A helical minibinder against archaeal ribosomal protein eS24

A leucine on a loop, flanked by a methionine, a proline and a second leucine, marks the site studied here on small ribosomal subunit protein eS24 from a Candidatus Woesearchaeota archaeon. Beside this nonpolar patch run strands rich in lysine and arginine, and a nearby helix offers a tyrosine. No binding measurements were made, so every structure and outcome below is a computed prediction.

Target sequence: MEIGKLKEIEMPLLARKRIKFDLEHPGSSTPSKQALKEEIAKKYGTKPELVAIRHIYTRFGLQKAKVIANIYEDEKTLKYLEPPKGKKSEPKKAAK

Starting binder, 79 residues: GSSEEEEEREYRRLRRELMREFMREWRETMRRAMRLKAPNLSREERRRLYRAIYRELMAEIEEDVESEVEDMMERRRRQ

In silico complex, binder last:
């Protein structure tokens, strides 16, 4: 996979760096969140556990995606600031 | 007739929906950040911290929403 048009924003108050980039994955499906975490961790010299994938916006038929992720300074802050998948204040969609 | 007007209405609808979704994520992040960083802060210190984090989060969300809405509209035009 190839990463392009990388933008980085430091968020010192949240002890994280927010990154946005284009992802090209010719010949394959969109990478999983775990695969993205590992690739980002390699690029930044950190651990996959310190990377949170916020959004993956796929491009229909183009084998491209736009990825938004946060890279934290420590796992405690990540676990505190990143909600569990699907956790919201709204009612759960699966009532049962 | 008014396909341009209909497209602009759809654009604004999508933008509003995405903004609402991102604002929910934003509010939850803000709530958690304030719980983490603000115990023992005075009321004024909490307000100042809130505004600083607000600026960091809001500017990026607006850019993200605009970019995603443009991608969604582009996909619709190709169909």
């Amino acid at each position: 996979m190839e990463i392009g048009k990388l933008k980085e924003i430091e968020m010192p108050l949240l002890a994280r760096k927010r990154i946005k980039f284009d992802l090209e994955h010719p010949g394959s499906s969109t990478p999983s969140k775990q695969a993205l975490k590992e690739e980002i961790a390699k690029k930044y010299g950190t651990k996959p556990e310190l990377v949170a994938i916020r959004h993956i916006y796929t491009r229909f038929g183009l084998q491209k995606a736009k990825v938004i992720a946060n890279i934290y300074e420590d796992e405690k802050t990540l676990k505190y600031l990143e909600p569990p998948k699907g956790k919201k204040s709204e009612p759960k969609k699966a009532a049962k | 007739g008014s396909s341009e007007e209909e497209e602009e209405r759809e654009y604004r609808r999508l933008r509003r929906e995405l903004m609402r979704e991102f604002m929910r994520e934003w509010r939850e992040t803000m709530r958690r950040a304030m719980r983490l960083k603000a115990p023992n802060l005075s009321r004024e210190e909490r307000r100042r911290l809130y505004r600083a984090i607000y600026r960091e989060l809001m500017a990026e969300i607006e850019e993200d929403v605009e970019s995603e809405v443009e991608d969604m509209m582009e996909r619709r035009r190709r169909q």

The binder has two main helices. Each candidate is made from the template, meaning the best design so far, and is compared with it.

Candidate 1, Glu56→Leu, is predicted to be damaging. In the template, Glu56 of the second helix lies against target Met11 and Leu13; with leucine there, the model cannot place the binder reliably. Leucine looks a natural partner for these nonpolar neighbours, so the result suggests that glutamate supplies something beyond its carbon chain. The template is unchanged.

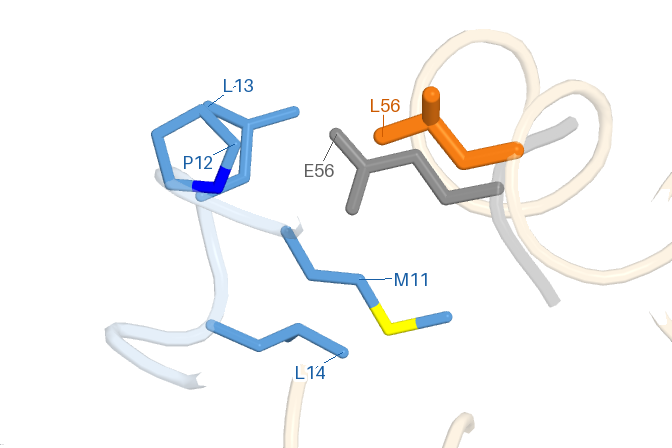
Glu56→Leu beside target Met11, Pro12, Leu13 and Leu14, with the old side chain in gray, the new one in orange and target residues in blue. Only one of the repeated predictions is pictured each time, with dashes for its possible hydrogen bonds; the description keeps to bonds found in a majority of the models.

Candidate 2, Phe22→His + Asp64→Pro, is predicted to be tolerated, ranking about level with the template. Phe22 in the first helix rests on target His55 and Tyr57, whereas histidine only grazes His55. Asp64 in the second helix forms a salt bridge with target Arg18 and contacts Ile68, whereas proline just brushes target Lys20 and Ile68. Neither original side chain seems essential here, but the pair is not adopted.

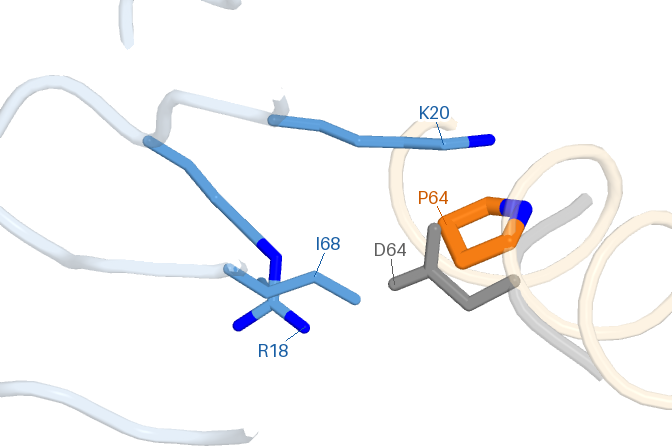
Asp64→Pro with target Arg18, Lys20 and Ile68.

Candidate 3, Glu68→Ser + Asp71→Glu, makes no appreciable difference in silico. Serine hydrogen-bonds to target Tyr57, which Glu68 hardly reached. Glu71 keeps the aspartate's salt bridge to target Arg59, loses the one to Lys66 and leans on Tyr57. Binder Arg78 also gains a hydrogen bond to the backbone of target Phe60. The gains and the loss may offset each other, and the template stays.

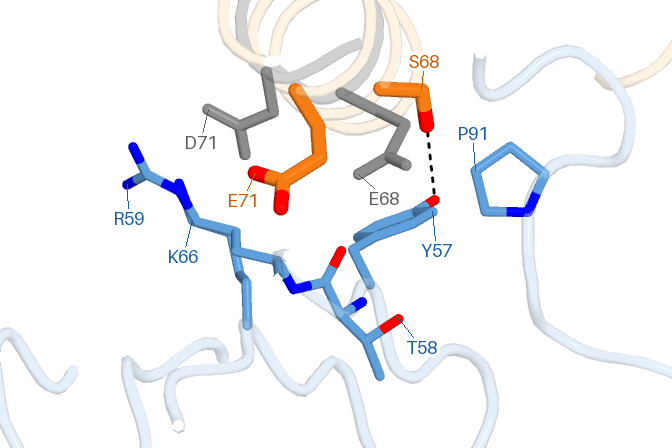
Asp71→Glu and Glu68→Ser near target Tyr57, Arg59 and Lys66.

With Glu56→Ala, candidate 4 is less likely to bind, by the model. The contacts with target Met11 and Leu13 give way to an uncertain placement of the whole binder. Since both alanine and leucine fall short, glutamate's reach, its polar tip or both probably matter. Glu56 is retained.

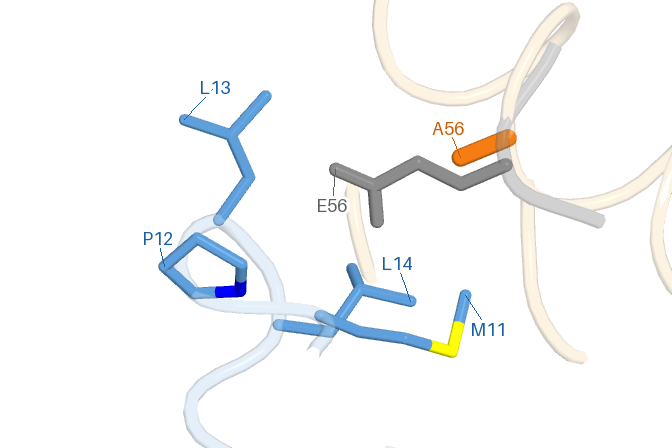
Glu56→Ala beside target Met11, Pro12, Leu13 and Leu14.

Candidate 5, Glu25→Tyr + Thr29→Ala + Arg75→Ile, ranks lower and is set aside. In the first helix of the template, Glu25 pairs with target Arg54 and hydrogen-bonds to His55, while Thr29 skims target Arg16 and Leu81. Arg75, late in the second helix, lies on target Phe60. The candidate has no dependable docked arrangement. Losing the charge pair is a plausible cause, but the substitutions cannot be separated.

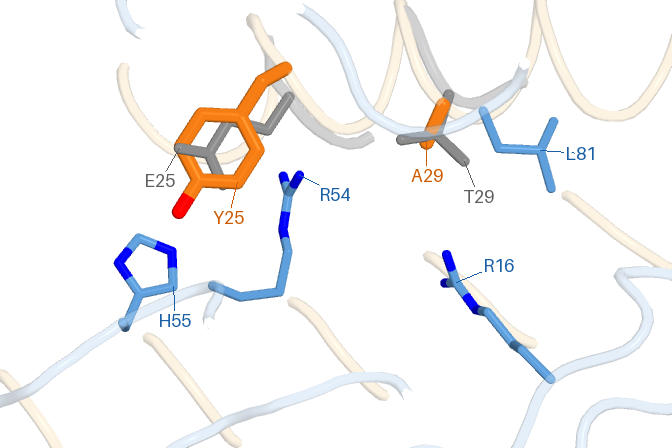
Glu25→Tyr and Thr29→Ala near target Arg16, Arg54, His55 and Leu81, with the candidate laid onto the template's pose.

Candidate 6, Arg32→Gln + Glu56→Ser + Ser67→Met, underperforms in silico. It alters the first helix's contact with target Tyr80 and Leu81, the second helix's contact with Met11 and Leu13, and a hydrogen bond from Ser67 to target Lys66. The model settles on no clear complex. Replacing Glu56 could be enough to explain this, though the other substitutions may contribute. None is kept.

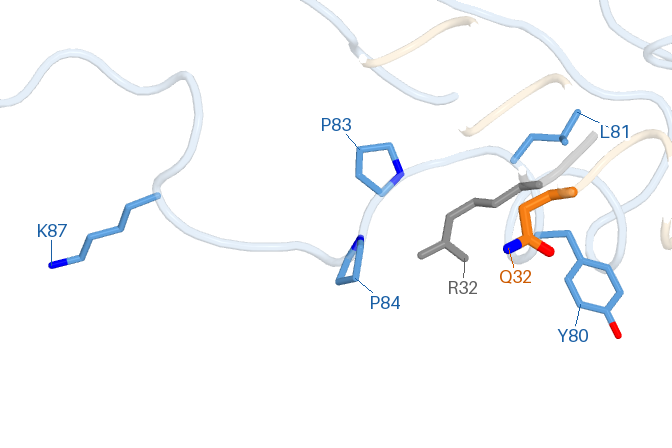
Arg32→Gln near target Tyr80, Leu81, Pro83 and Pro84.

Candidate 7, Ala52→Gly + Ser67→Ala + Arg78→His, is predicted to be advantageous. All three lie in the second helix. Position 52 stays at the fringe of target Leu13, alanine gives up Ser67's hydrogen bond to target Lys66, and position 78 has no persistent contact before or after. The binder shifts on the target, but these contacts do not explain the gain. This becomes the template.

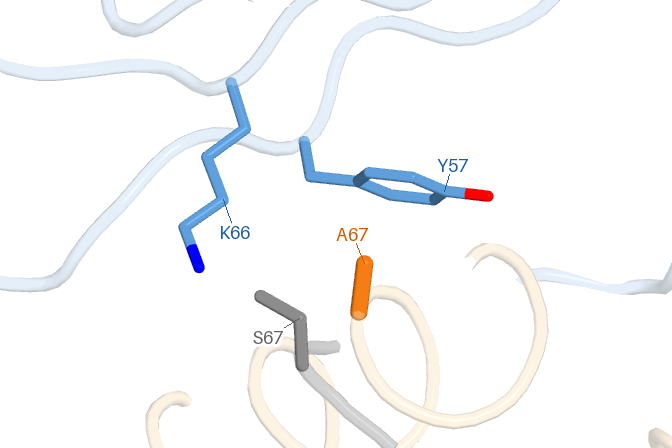
Ser67→Ala near target Tyr57 and Lys66.

Candidate 8, Asn40→Gly + Asp64→Asn, ranks higher and takes over as template. Position 40, in the loop between the helices, stays clear of the target; glycine may ease the turn there. Asp64 had been forming salt bridges with target Arg18 and Lys20, and the neutral asparagine sits against target Ile68 instead. Binder Glu21 gains a hydrogen bond to target Tyr57. Whichever substitution helps, a charge at position 64 appears dispensable.

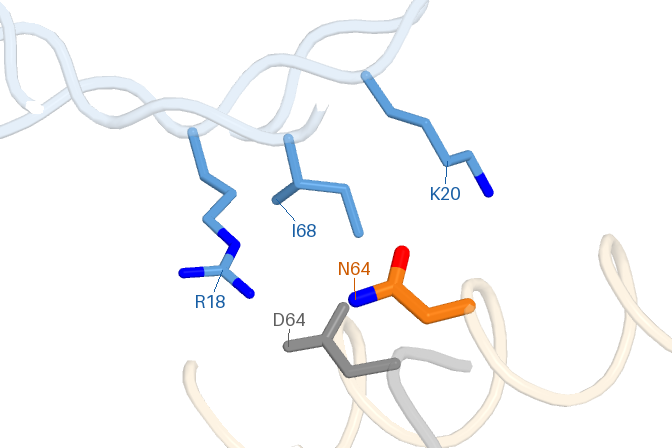
Asp64→Asn with target Arg18, Lys20 and Ile68.

For candidate 9, Glu25→Tyr + Arg32→Gln, the model finds binding less likely. Tyrosine still contacts and hydrogen-bonds to target Arg54, but lacks Glu25's salt bridges to Arg18 and Arg54 and its hydrogen bond to His55. Glutamine scarcely reaches target Tyr80 and Leu81, where Arg32 nestled and hydrogen-bonded to the Tyr80 backbone.

The binder moves, and its Leu18, Glu21 and Phe22 leave target Tyr57. New contacts form with target Thr77, Leu14 and Arg18, but apparently do not compensate. The template keeps both original residues.

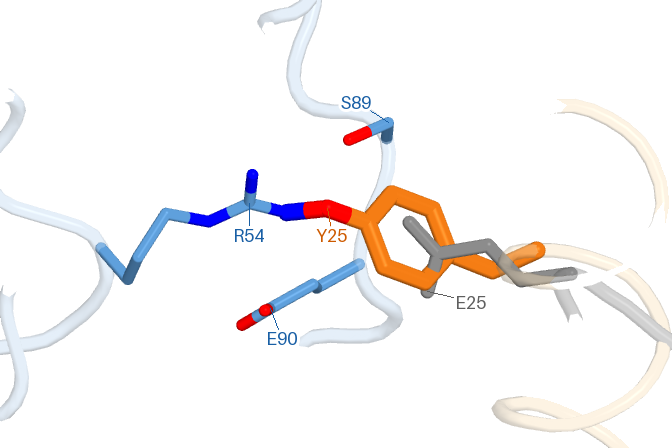
Glu25→Tyr near target Arg54, Ser89 and Glu90, with the template laid onto the new pose.

Candidate 10, Leu36→Arg + Glu56→Ile + Glu63→Leu, is predicted to be severely damaging. In the template, Leu36 rests on target Tyr80 and Glu63 pairs with target Lys7. Glu56 now hydrogen-bonds to the backbone of target Leu13 as well as lying against Met11 and Leu13. No credible complex emerges after the substitutions. An isoleucine side chain cannot make that hydrogen bond, nor can those of the leucine and alanine tried earlier, although here the blame may be shared. The candidate is dropped.

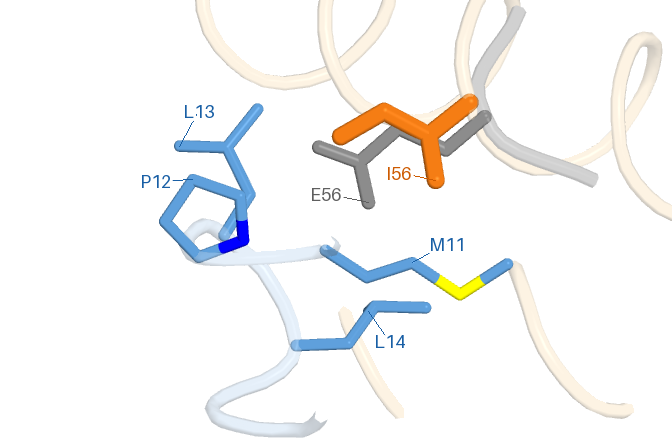
Glu56→Ile beside target Met11, Pro12, Leu13 and Leu14.

Candidate 11, Glu68→Lys, outperforms the template in silico and replaces it. Glu68 had formed a salt bridge with target Arg59; lysine instead lies against target Tyr57, whose ring suits a long carbon chain with a positive tip. The binder shifts, bringing its Glu63 onto target Ile9, Asn64 into a hydrogen bond with Arg18, and Glu70 into a salt bridge with Lys66. Binder Leu18, Glu21 and Phe22 leave Tyr57, as they did in candidate 9, so that loss need not be harmful. The benefit may come from the new seating as a whole.

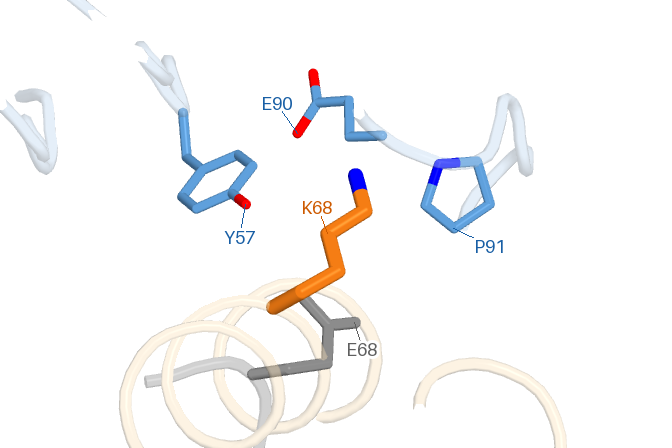
Glu68→Lys near target Tyr57, Glu90 and Pro91, with the previous template laid onto the new pose.

Candidate 12, Leu57→Ala + Glu63→Asp, is more likely to bind, by the model. Alanine gives up most of Leu57's contact with target Met11 and Leu14, while binder Trp26 now reaches target Leu14. Glu63 merely lay on target Ile9, but the shorter aspartate forms salt bridges with target Lys7, Arg18 and Lys20. Binder Lys68 also pairs with target Glu90, while Glu70 loses target Lys66 and Arg75 loses a hydrogen bond to the target's Thr58 backbone. Seating an acid in the basic cluster is the likeliest benefit, though it is not tested alone. Both substitutions enter the template.

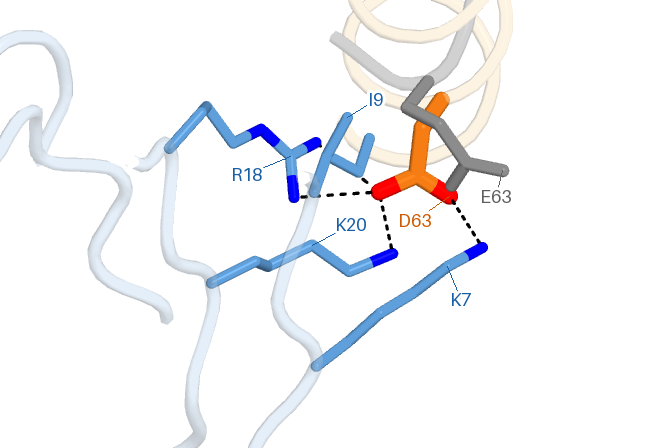
Glu63→Asp among target Lys7, Ile9, Arg18 and Lys20.

Candidate 13, Glu56→Arg + Asp63→Ser, ranks far lower. Glu56 had been fitting along target Met11, Pro12 and Leu13 with its backbone hydrogen bond, and Asp63 had engaged the basic cluster. Without them the binder's position is unresolved. Arginine reverses one charge and serine removes the other, probably a poor match for this positive surface. The template stands.

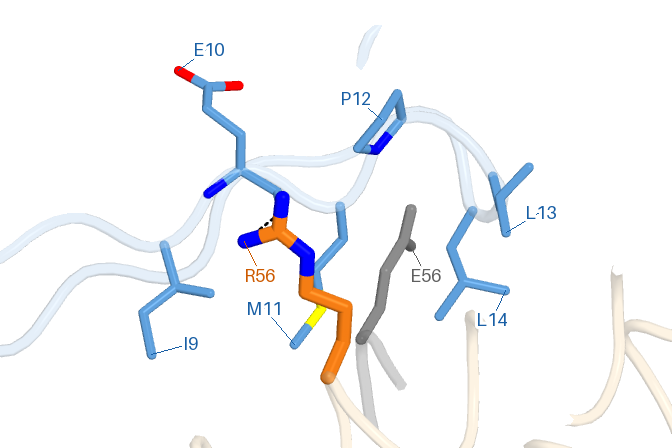
Glu56→Arg along the target stretch from Ile9 to Leu14.

Candidate 14, Asn64→Phe, underperforms by a wide margin in silico and is not kept. Asparagine hydrogen-bonds to target Arg18 and touches Ile68; with phenylalanine, the model offers no trustworthy docking. Aspartate, asparagine and, in an earlier template, proline have all been accommodated here, so the bulk of the ring is a likelier problem than the lost hydrogen bond alone.

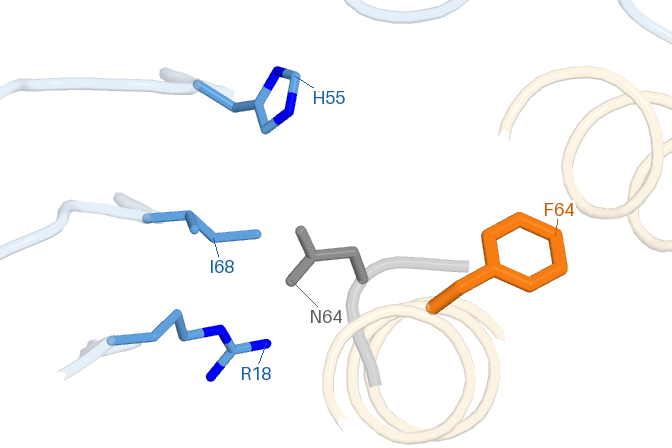
Asn64→Phe near target Arg18, His55 and Ile68, with the candidate laid onto the template's pose.

Candidate 15, Glu21→Leu + Leu49→Gln, is predicted to be strongly damaging. Position 21 in the first helix contacts target Pro91 either way, and position 49 in the second remains at the edge of target Leu13. The only contact lost is between binder Asn64 and target Ile68, which hardly accounts for so large a drop. Neither substitution goes forward.

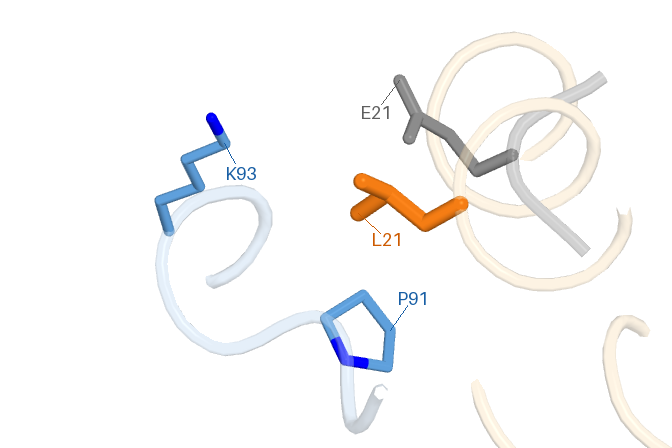
Glu21→Leu near target Pro91 and Lys93.

Candidate 16, Glu62→Met, is predicted to be tolerated, with essentially no change in rank. Neither side chain at this second-helix position makes lasting contact with the target, which probably explains the indifference. Elsewhere, binder Arg32 loses a hydrogen bond to the backbone of target Glu82 at no evident cost. The template remains as it is.

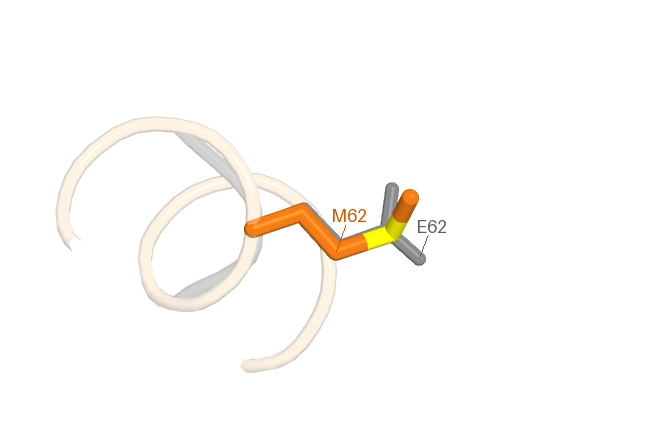
Glu62→Met, with no target residue close enough to be drawn.

With Ile53→Arg + Asp63→Asn, candidate 17 is much less likely to bind, by the model. Ile53 in the second helix covers target Leu13 and Leu14, and Asp63 pairs with target Lys7, Arg18 and Lys20. The candidate cannot be docked with confidence. Arginine brings charge to a nonpolar patch, while asparagine keeps aspartate's shape without its charge; either could be responsible. Both are discarded.

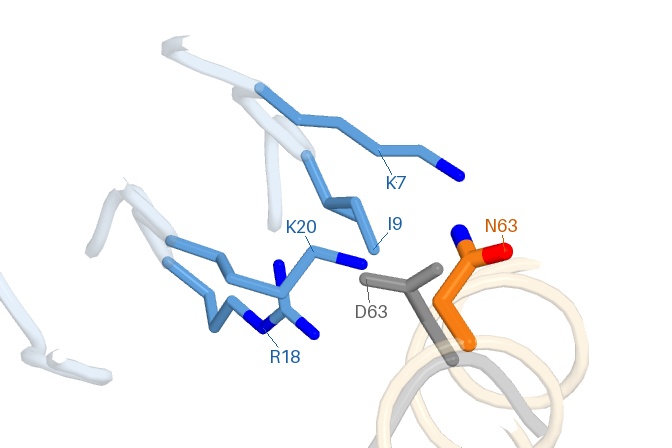
Asp63→Asn near target Lys7, Ile9, Arg18 and Lys20, with the candidate laid onto the template's pose.

The best design overall is candidate 12, carrying Asn40→Gly + Ala52→Gly + Leu57→Ala + Glu63→Asp + Asp64→Asn + Ser67→Ala + Glu68→Lys + Arg78→His. It ranks far higher than the starting binder, and its interface is predicted with confidence.

Final sequence: GSSEEEEEREYRRLRRELMREFMREWRETMRRAMRLKAPGLSREERRRLYRGIYREAMAEIEDNVEAKVEDMMERRRHQ

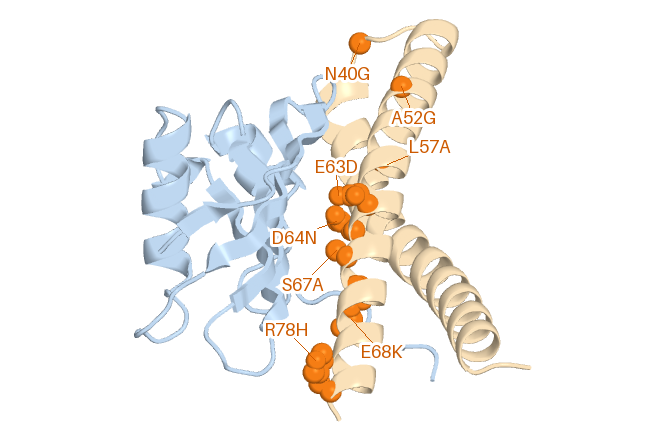
The final complex, with the target in pale blue, the binder in pale orange and side chains that differ from the start as orange spheres.

Against this target, the predictions favor covering the loop from Met11 to Leu14 with nonpolar side chains, binder Ile53 and Trp26, alongside a glutamate at position 56 that can hydrogen-bond to the target's Leu13 backbone. Every candidate that replaces this glutamate ranks lower, including those that change nothing else. On the basic strands, they favor acids: Asp63 among target Lys7, Arg18 and Lys20, and Glu60 next to target Arg16. Position 64 suits a compact residue such as asparagine, and position 68 a lysine that lies on target Tyr57 and reaches Glu90. Binder Arg32, Arg35 and Leu36 surround target Tyr80, though none is tested singly.

The predictions argue against swapping Glu56 for a nonpolar residue and against a bulky ring at position 64. On the weaker evidence of combined substitutions, they also discourage removing the charge at 63, placing arginine at 36 or 53, and replacing Glu21, Glu25, Arg32 or Leu49.